# A minibinder against a bacterial PD(D/E)XK endonuclease domain

Target, from a bacterial PD(D/E)XK endonuclease domain-containing protein: MPGSNYVGKAGHLAVMSELALRGYNVAMPEIDIGDDVFVVNDATGAMWRVQVKTSRARRQKSSYRYQFRARLSSITTAQTPGLHFVFVMRAAERWRYAVIDRSVLNNYRTANNIGTLSGGYLQLPMTLHDDGRLVASRLDLTHHLEDWARWQVL

Starting binder, 73 residues: NDEFERRFFRAAMAYAEYAKRKGDSALLVSFNEFYDIFQEFVAEERQAGSSSDDESDEEVVERIARLIERRRR

In silico complex, binder last:
């Protein structure tokens, strides 16, 4: 098993592990069209798509800074089953996840000007403060942290 | 580091399969909870001087399940 490429794939594995440990069924699509994980809630039969974005931290005085980007077309295009973004924030011994529905992220883009558009991508820096707050473009995203419970009603 | 992560992800998926086969929601854990448990598993392995290179996934899962049970007492 090739180990030298895991730095780029560790975020995908972490999300799959998180979801599998929480009792969801997970699969990676054979055809890579941007969706990284398909998730099934076996109890309800619900299914959705996940795109995983991973960033290593840059340490600041009282926070960690992360840099993400997502293809604008993925954000603006409604799909069935629906798409969620999972932003993986790795710092030292800790893994944090922001779980954001596509439509919610698109609303942040259009109504609140989150991020910066460049070359077909939304550039999306995020700051995770030591006090636990997650902020992007002055928006408080803290309620998205480990928000896996929203998937129980899907 | 790379080796630890490979072992971790393999153990996590094996445990998740075990928990799903049992159908017991009490066996569910978060990623960070399993990460802490796995660090304890590795520390015990080191203190005992044992090698896990030849351990099957089932054997690893059984040991981890015992650690989870102890932790939840």
């Amino acid at each position: 098993m090739p180990g030298s490429n895991y730095v780029g794939k560790a975020g995908h594995l972490a999300v799959m592990s998180e979801l599998a440990l929480r009792g969801y069924n997970v699969a990676m699509p054979e055809i890579d069209i941007g969706d990284d994980v398909f998730v099934v809630n076996d109890a309800t039969g619900a299914m959705w798509r996940v795109q995983v974005k991973t960033s290593r931290a840059r340490r600041q005085k009282s926070s960690y800074r992360y840099q993400f980007r997502a293809r604008l077309s993925s954000i603006t295009t409604a799909q069935t089953p629906g798409l969620h973004f999972v932003f993986v924030m790795r710092a030292a011994e800790r893994w944090r996840y922001a779980v954001i529905d596509r439509s919610v992220l698109n609303n942040y883009r259009t109504a609140n000007n989150i991020g910066t558009l460049s070359g077909g991508y939304l550039q999306l820096p995020m700051t995770l403060h030591d006090d636990g707050r997650l902020v992007a473009s002055r928006l408080d995203l803290t309620h998205h942290l480990e928000d896996w419970a929203r998937w129980q009603v899907l | 580091n790379d080796e630890f992560e490979r072992r971790f992800f393999r153990a996590a998926m094996a445990y998740a399969e075990y928990a799903k086969r049992k159908g017991d929601s009490a066996l569910l854990v978060s990623f960070n909870e399993f990460y802490d448990i796995f660090q304890e598993f590795v520390a015990e392995e080191r203190q005992a001087g044992s090698s896990s290179d030849d351990e099957s996934d089932e054997e690893v899962v059984e040991r981890i399940a015992r650690l989870i049970e102890r932790r939840r007492r």

The site centers on a target helix carrying Leu13, Ala14, Ser17, Glu18, Ala20, Leu21 and Arg22, with Tyr6 at one end and Arg90, Glu93, Arg94 and Trp95 alongside. The binder meets it with two helices and their connecting loop. Helix 1 presents Phe9, Ala12, Met13 and Ala16, the loop presents Leu28 and Val29, and helix 2 presents Phe31, Asn32 and Phe34.

All structures and outcomes here are computed predictions, plausible but never checked by measurement. Each candidate is made from, and compared with, the best design so far, called the template.

## The loop and the two helix faces

The L28Q/S30Y candidate looks like a far worse binder than the template in the prediction. Binder Leu28 originally rests against target Arg22, while Ser30 only grazes Glu18, Leu21 and Arg22. The candidate has no reliable pose, so its contacts are unknown. Glutamine may be a poor partner for the hydrocarbon stretch of the arginine, or tyrosine may crowd the space that serine occupies.

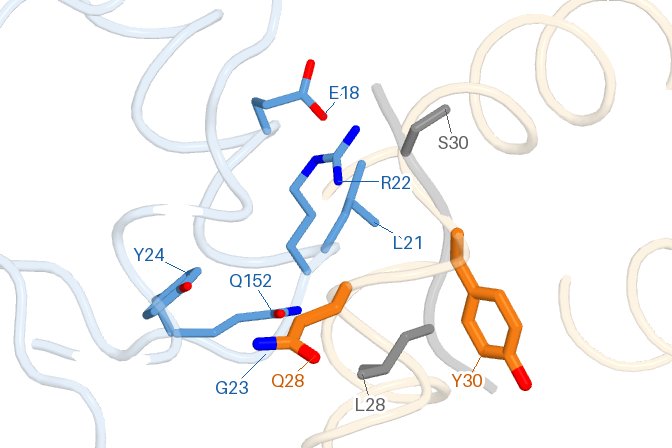
L28Q/S30Y laid onto the template's pose near target Glu18, Leu21 and Arg22, with old side chains gray, new ones orange and target residues blue. Throughout, dashed lines are the polar contacts of just the one model drawn; only those that persist from model to model count as bonds in the text.

For F9T/F31Y, the predicted binding outlook is negative. Binder Phe9 covers target Leu13 and Ala14, and Phe31 lies among Ala14, Ser17, Glu18 and Trp95. The candidate cannot be placed with confidence. Threonine offers much less nonpolar surface, and tyrosine adds a hydroxyl that would need room and a partner, so either could be responsible.

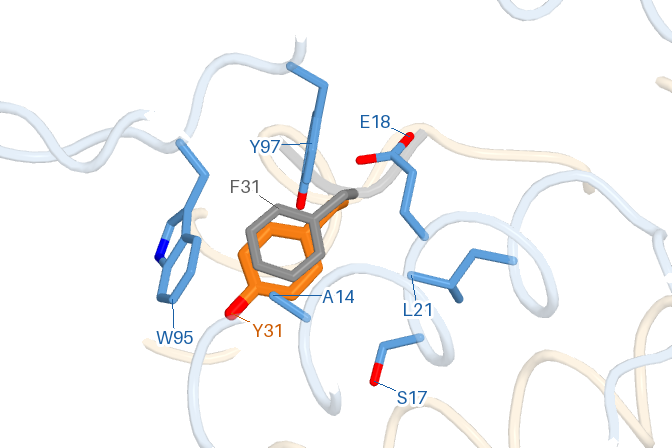
F31Y with target Ala14, Ser17, Glu18, Leu21 and Trp95.

With D2I/S50R included, the binder is expected to outbind the template. Near the start of helix 1, binder Asp2 has no persistent contact, whereas Ile2 leans against target Tyr6. Binder Glu5 also gains a hydrogen bond and packing with that tyrosine. Loop position 50 makes no lasting contact as serine or arginine. Nonpolar contact with the ring is a plausible explanation, though the pair is not separated. Both substitutions enter the template.

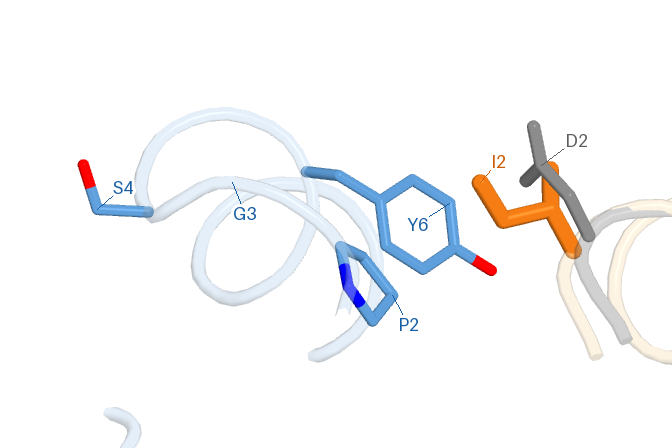
D2I with target Pro2, Gly3, Ser4 and Tyr6.

The entry for A16V/F34Y reads: severely impaired binder, as modelled. Binder Ala16 in helix 1 fits against target Ala20 and Leu21, and Phe34 in helix 2 touches the same leucine. No dependable pose emerges. Branched valine may be too wide for the gap between the helices, or the tyrosine hydroxyl may be unwelcome in these nonpolar surroundings.

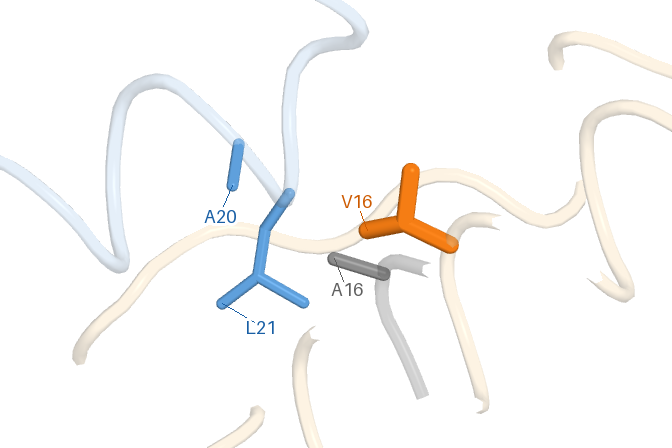
A16V with target Ala20 and Leu21.

F9H may render the binder far less potent than the template, the prediction suggests. In the current template, binder Phe9 spans target Ala10, Leu13, Ala14 and Trp95. His9 keeps only Leu13 from that set and adds a hydrogen bond to Ser17. Binder Tyr35 gains contact with Trp95, but Glu5 loses its packing with Tyr6, and Tyr15 and Ala16 lose Leu21. The smaller, more polar ring seems to unsettle helix 1, and a hydrogen bond does not compensate.

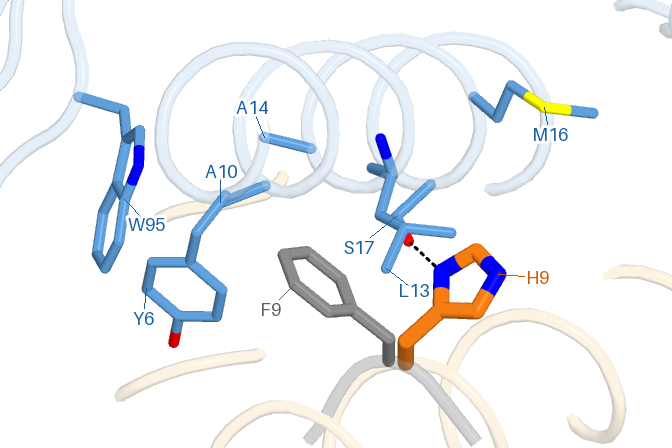
F9H with target Ala10, Leu13, Ala14, Ser17 and Trp95.

Here is how N32V/F34Y comes out: it is predicted to bind far worse. In helix 2, binder Asn32 hydrogen-bonds to the backbone of target Trp95, and Phe34 sits against Leu21. The candidate's placement is uncertain. A valine side chain cannot make that hydrogen bond, but F34Y also appears in an earlier large loss, so the cause remains open.

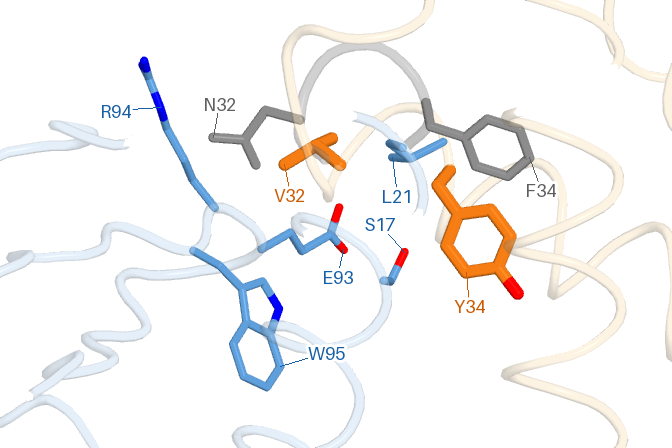
N32V/F34Y with target Leu21, Glu93, Arg94 and Trp95.

## The N-terminus and the flanking contacts

The N1D candidate looks, in the model, like neither a better nor a worse binder than the template. The binder's first residue has no sustained target contact as asparagine or aspartate. The added negative charge apparently has little to interact with, and Asn1 stays.

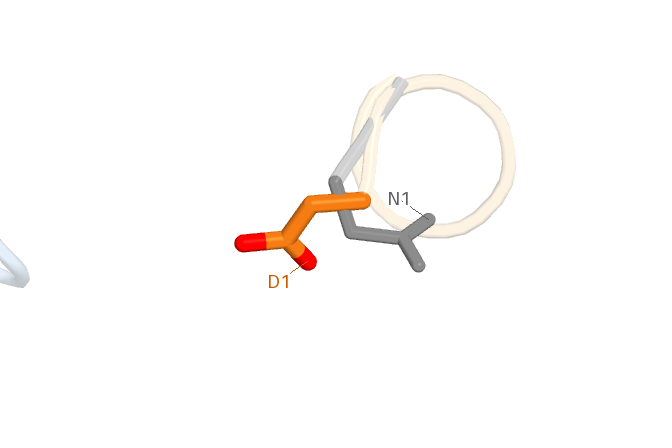
N1D, with no target residue close enough to be drawn.

For A12F/L28F, the computed binding outlook is strongly negative. Binder Ala12 in helix 1 touches target Leu21, and Leu28 in the loop touches Arg22. No trustworthy pose is found with the two rings present. A phenyl group may not fit where alanine's methyl does, although the bulkier loop residue could also contribute.

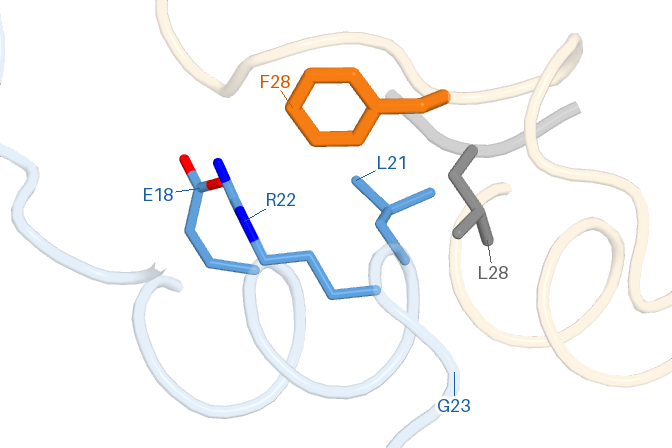
L28F with target Glu18, Leu21, Arg22 and Gly23.

With I2D/N32D included, the binder is expected to fall far short of the template. Binder position 2 still touches target Tyr6 after returning to aspartate. Asp32 trades asparagine's hydrogen bond to the Trp95 backbone for a salt bridge with Arg94, and neighboring binder Phe31 loses contact with Trp95. Unlike an amide, a carboxylate cannot donate a hydrogen bond, which may loosen this end of helix 2. The reversion at position 2 may share the cost.

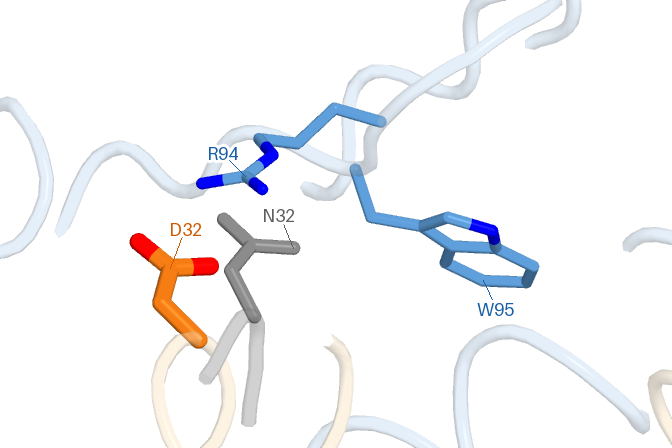
N32D with target Arg94 and Trp95.

The entry for D36S reads: roughly equivalent binder, as modelled. Binder Asp36 in helix 2 forms a salt bridge with target Arg94, while Ser36 has no regular partner. The bridge seems to add little, perhaps because water solvates the separated charges about as well. The template keeps Asp36.

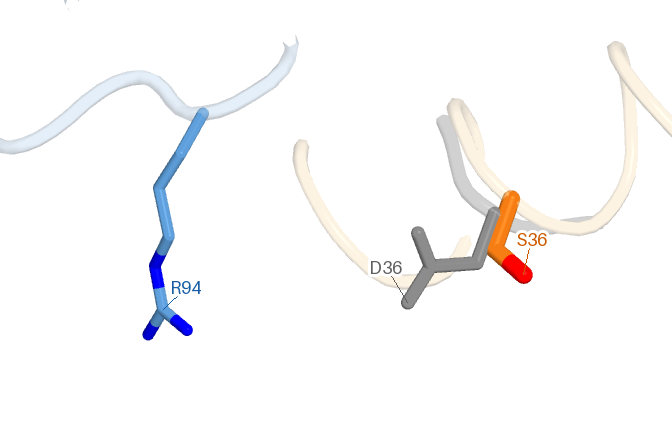
D36S with target Arg94.

## The loop beside target Leu21 and Arg22

S25A/V29M may make the binder more potent than the template, according to the prediction. Both positions are in the binder's loop, and residue 25 has no stable target contact before or after. Met29 retains the backbone-to-backbone hydrogen bond with target Leu21 but gives up valine's packing against it. These contacts do not explain the gain. Both substitutions are carried forward.

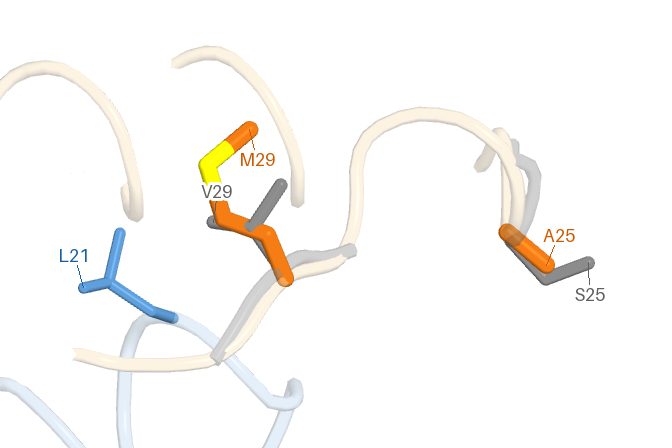
S25A/V29M with target Leu21.

Here is how L28W/D36T comes out: it is predicted to bind worse. Binder Trp28 keeps leucine's contact with target Arg22 and also reaches Gly23, while Thr36 loses the salt bridge with Arg94. Since D36S loses that bridge at little cost, suspicion falls on the bulky indole or on threonine's poor fit to a helix. Touching more of the target does not ensure a better design.

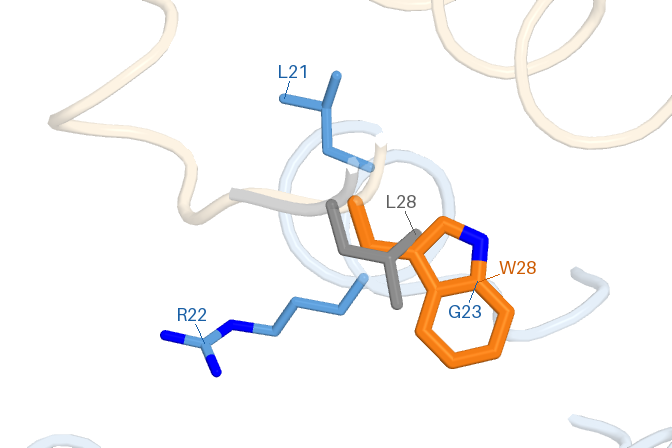
L28W with target Leu21, Arg22 and Gly23.

The E5W/S30Q candidate looks like a much worse binder than the template in the prediction. Binder Glu5 in helix 1 lies against target Tyr6, hydrogen-bonds to it and forms a salt bridge with Arg90. Ser30 just brushes Glu18, Leu21 and Arg22. The candidate settles into no clear pose. Tryptophan cannot replace the charge pairing, and glutamine may crowd the loop, as suspected for S30Y.

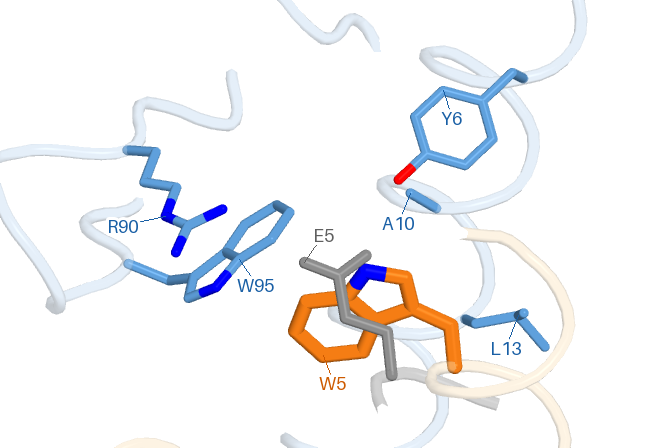
E5W with target Tyr6, Ala10, Leu13, Arg90 and Trp95.

## Helix 2 and the adjoining loop

For F31L, the predicted binding outlook is strongly positive. Like phenylalanine, binder Leu31 touches target Ala14, Glu18 and Trp95 and hydrogen-bonds to Glu18 through its backbone, but it exchanges contact with Ser17 for Leu21. Elsewhere, binder Phe8 reaches Trp95, Met13 reaches Ser17 and Tyr35 hydrogen-bonds to Glu93, while Ile2 loses a contact with Pro2. The smaller, still nonpolar side chain probably lets both helices seat better. F31L joins the template.

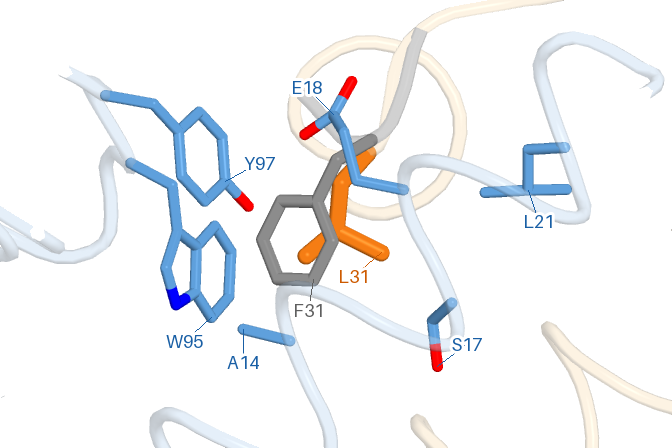
F31L with target Ala14, Ser17, Glu18, Leu21 and Trp95.

With L31P/F34Y included, the binder is expected to underperform the template by a wide margin. Binder Leu31 supplies nonpolar packing and the backbone hydrogen bond to target Glu18, and Phe34 covers Leu21. The candidate has no well-defined position on the target. Proline lacks a backbone NH to donate and has less reach than leucine. F34Y is again present, however, so proline cannot be singled out.

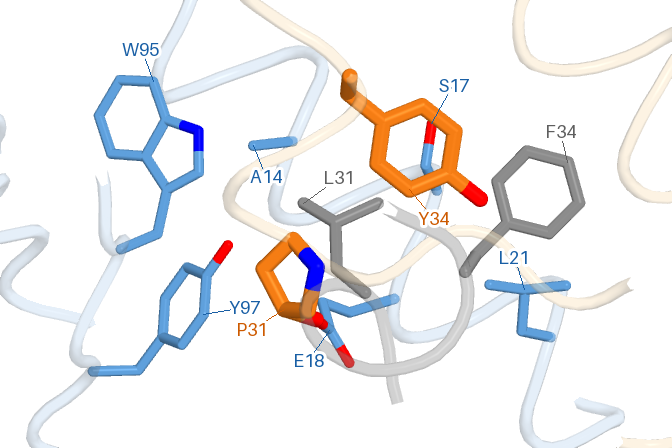
L31P/F34Y with target Ala14, Glu18, Leu21 and Trp95.

The entry for L28V reads: about equivalent binder, as modelled. In the binder's loop, Val28 lies against target Arg22 just as leucine does. A modest aliphatic side chain seems sufficient for the arginine's hydrocarbon stretch. Leu28 remains in the template.

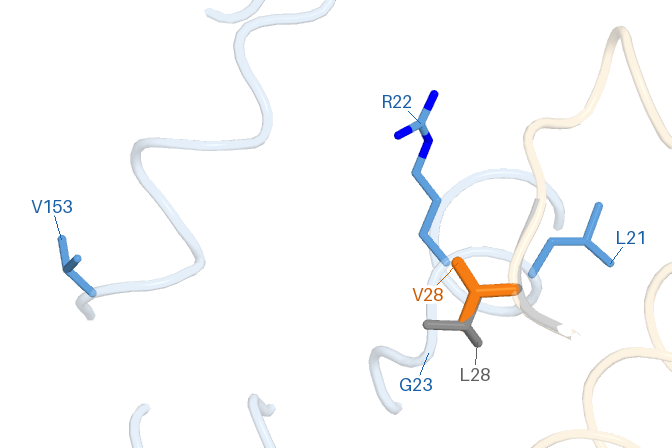
L28V with target Leu21, Arg22 and Gly23.

N32L/F34W may leave the binder far less potent than the template, the prediction suggests. Binder Asn32 now rests against target Arg94, bonds to it through its own backbone and still hydrogen-bonds to the Trp95 backbone. Phe34 remains against Leu21. The candidate yields no credible pose. Leucine removes the side-chain hydrogen bond and tryptophan demands more room, and either could dislodge helix 2.

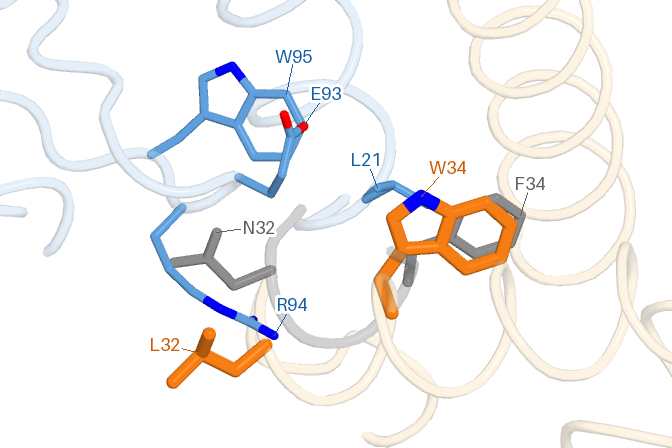
N32L/F34W laid onto the template's pose near target Leu21, Glu93, Arg94 and Trp95.

## The whole interface

The best design carries D2I/S25A/V29M/F31L/S50R. It is predicted to bind far better than the starting binder, and its interface is modelled with confidence.

Final binder: NIEFERRFFRAAMAYAEYAKRKGDAALLMSLNEFYDIFQEFVAEERQAGRSSDDESDEEVVERIARLIERRRR

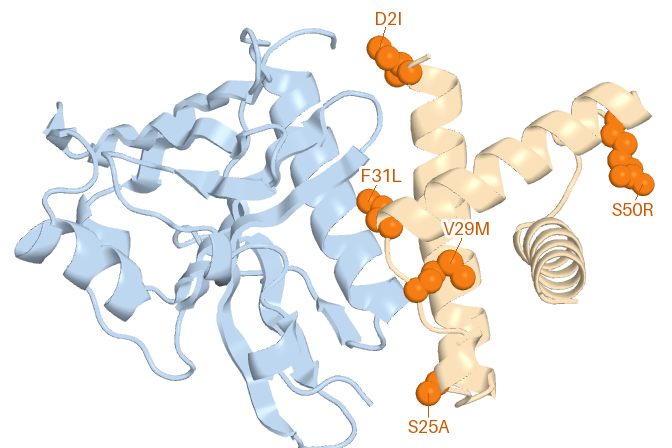
The final complex, with the target pale blue, the binder pale orange and side chains that differ from the start as orange spheres.

The predictions favor well-fitted nonpolar side chains over target Leu13, Ala14, Ala20, Leu21 and Trp95. The clearest evidence is at binder position 9, where phenylalanine is much preferred to histidine, and position 31, where leucine is much preferred to phenylalanine. Leucine or valine suits position 28. Paired substitutions give weaker support for isoleucine at 2, alanine at 12 and 16, serine at 30 and phenylalanine at 34.

Around that core, the favored design holds binder Asn32 to the target's Trp95 backbone and Glu5 to Tyr6 and Arg90. The backbones of binder residues 29 and 31 bond to target Leu21 and Glu18. Binder Lys20, never varied, pairs with target Asp42 and the Gly23 backbone. Binder positions 1 and 36 appear more forgiving.

The predictions argue against making the core more polar, enlarging its small residues, removing hydrogen-bond donors at binder positions 31 and 32, or placing tyrosine or tryptophan at 34, although most of these changes are seen only in pairs. For this target they favor a close fit over extra bulk or another salt bridge.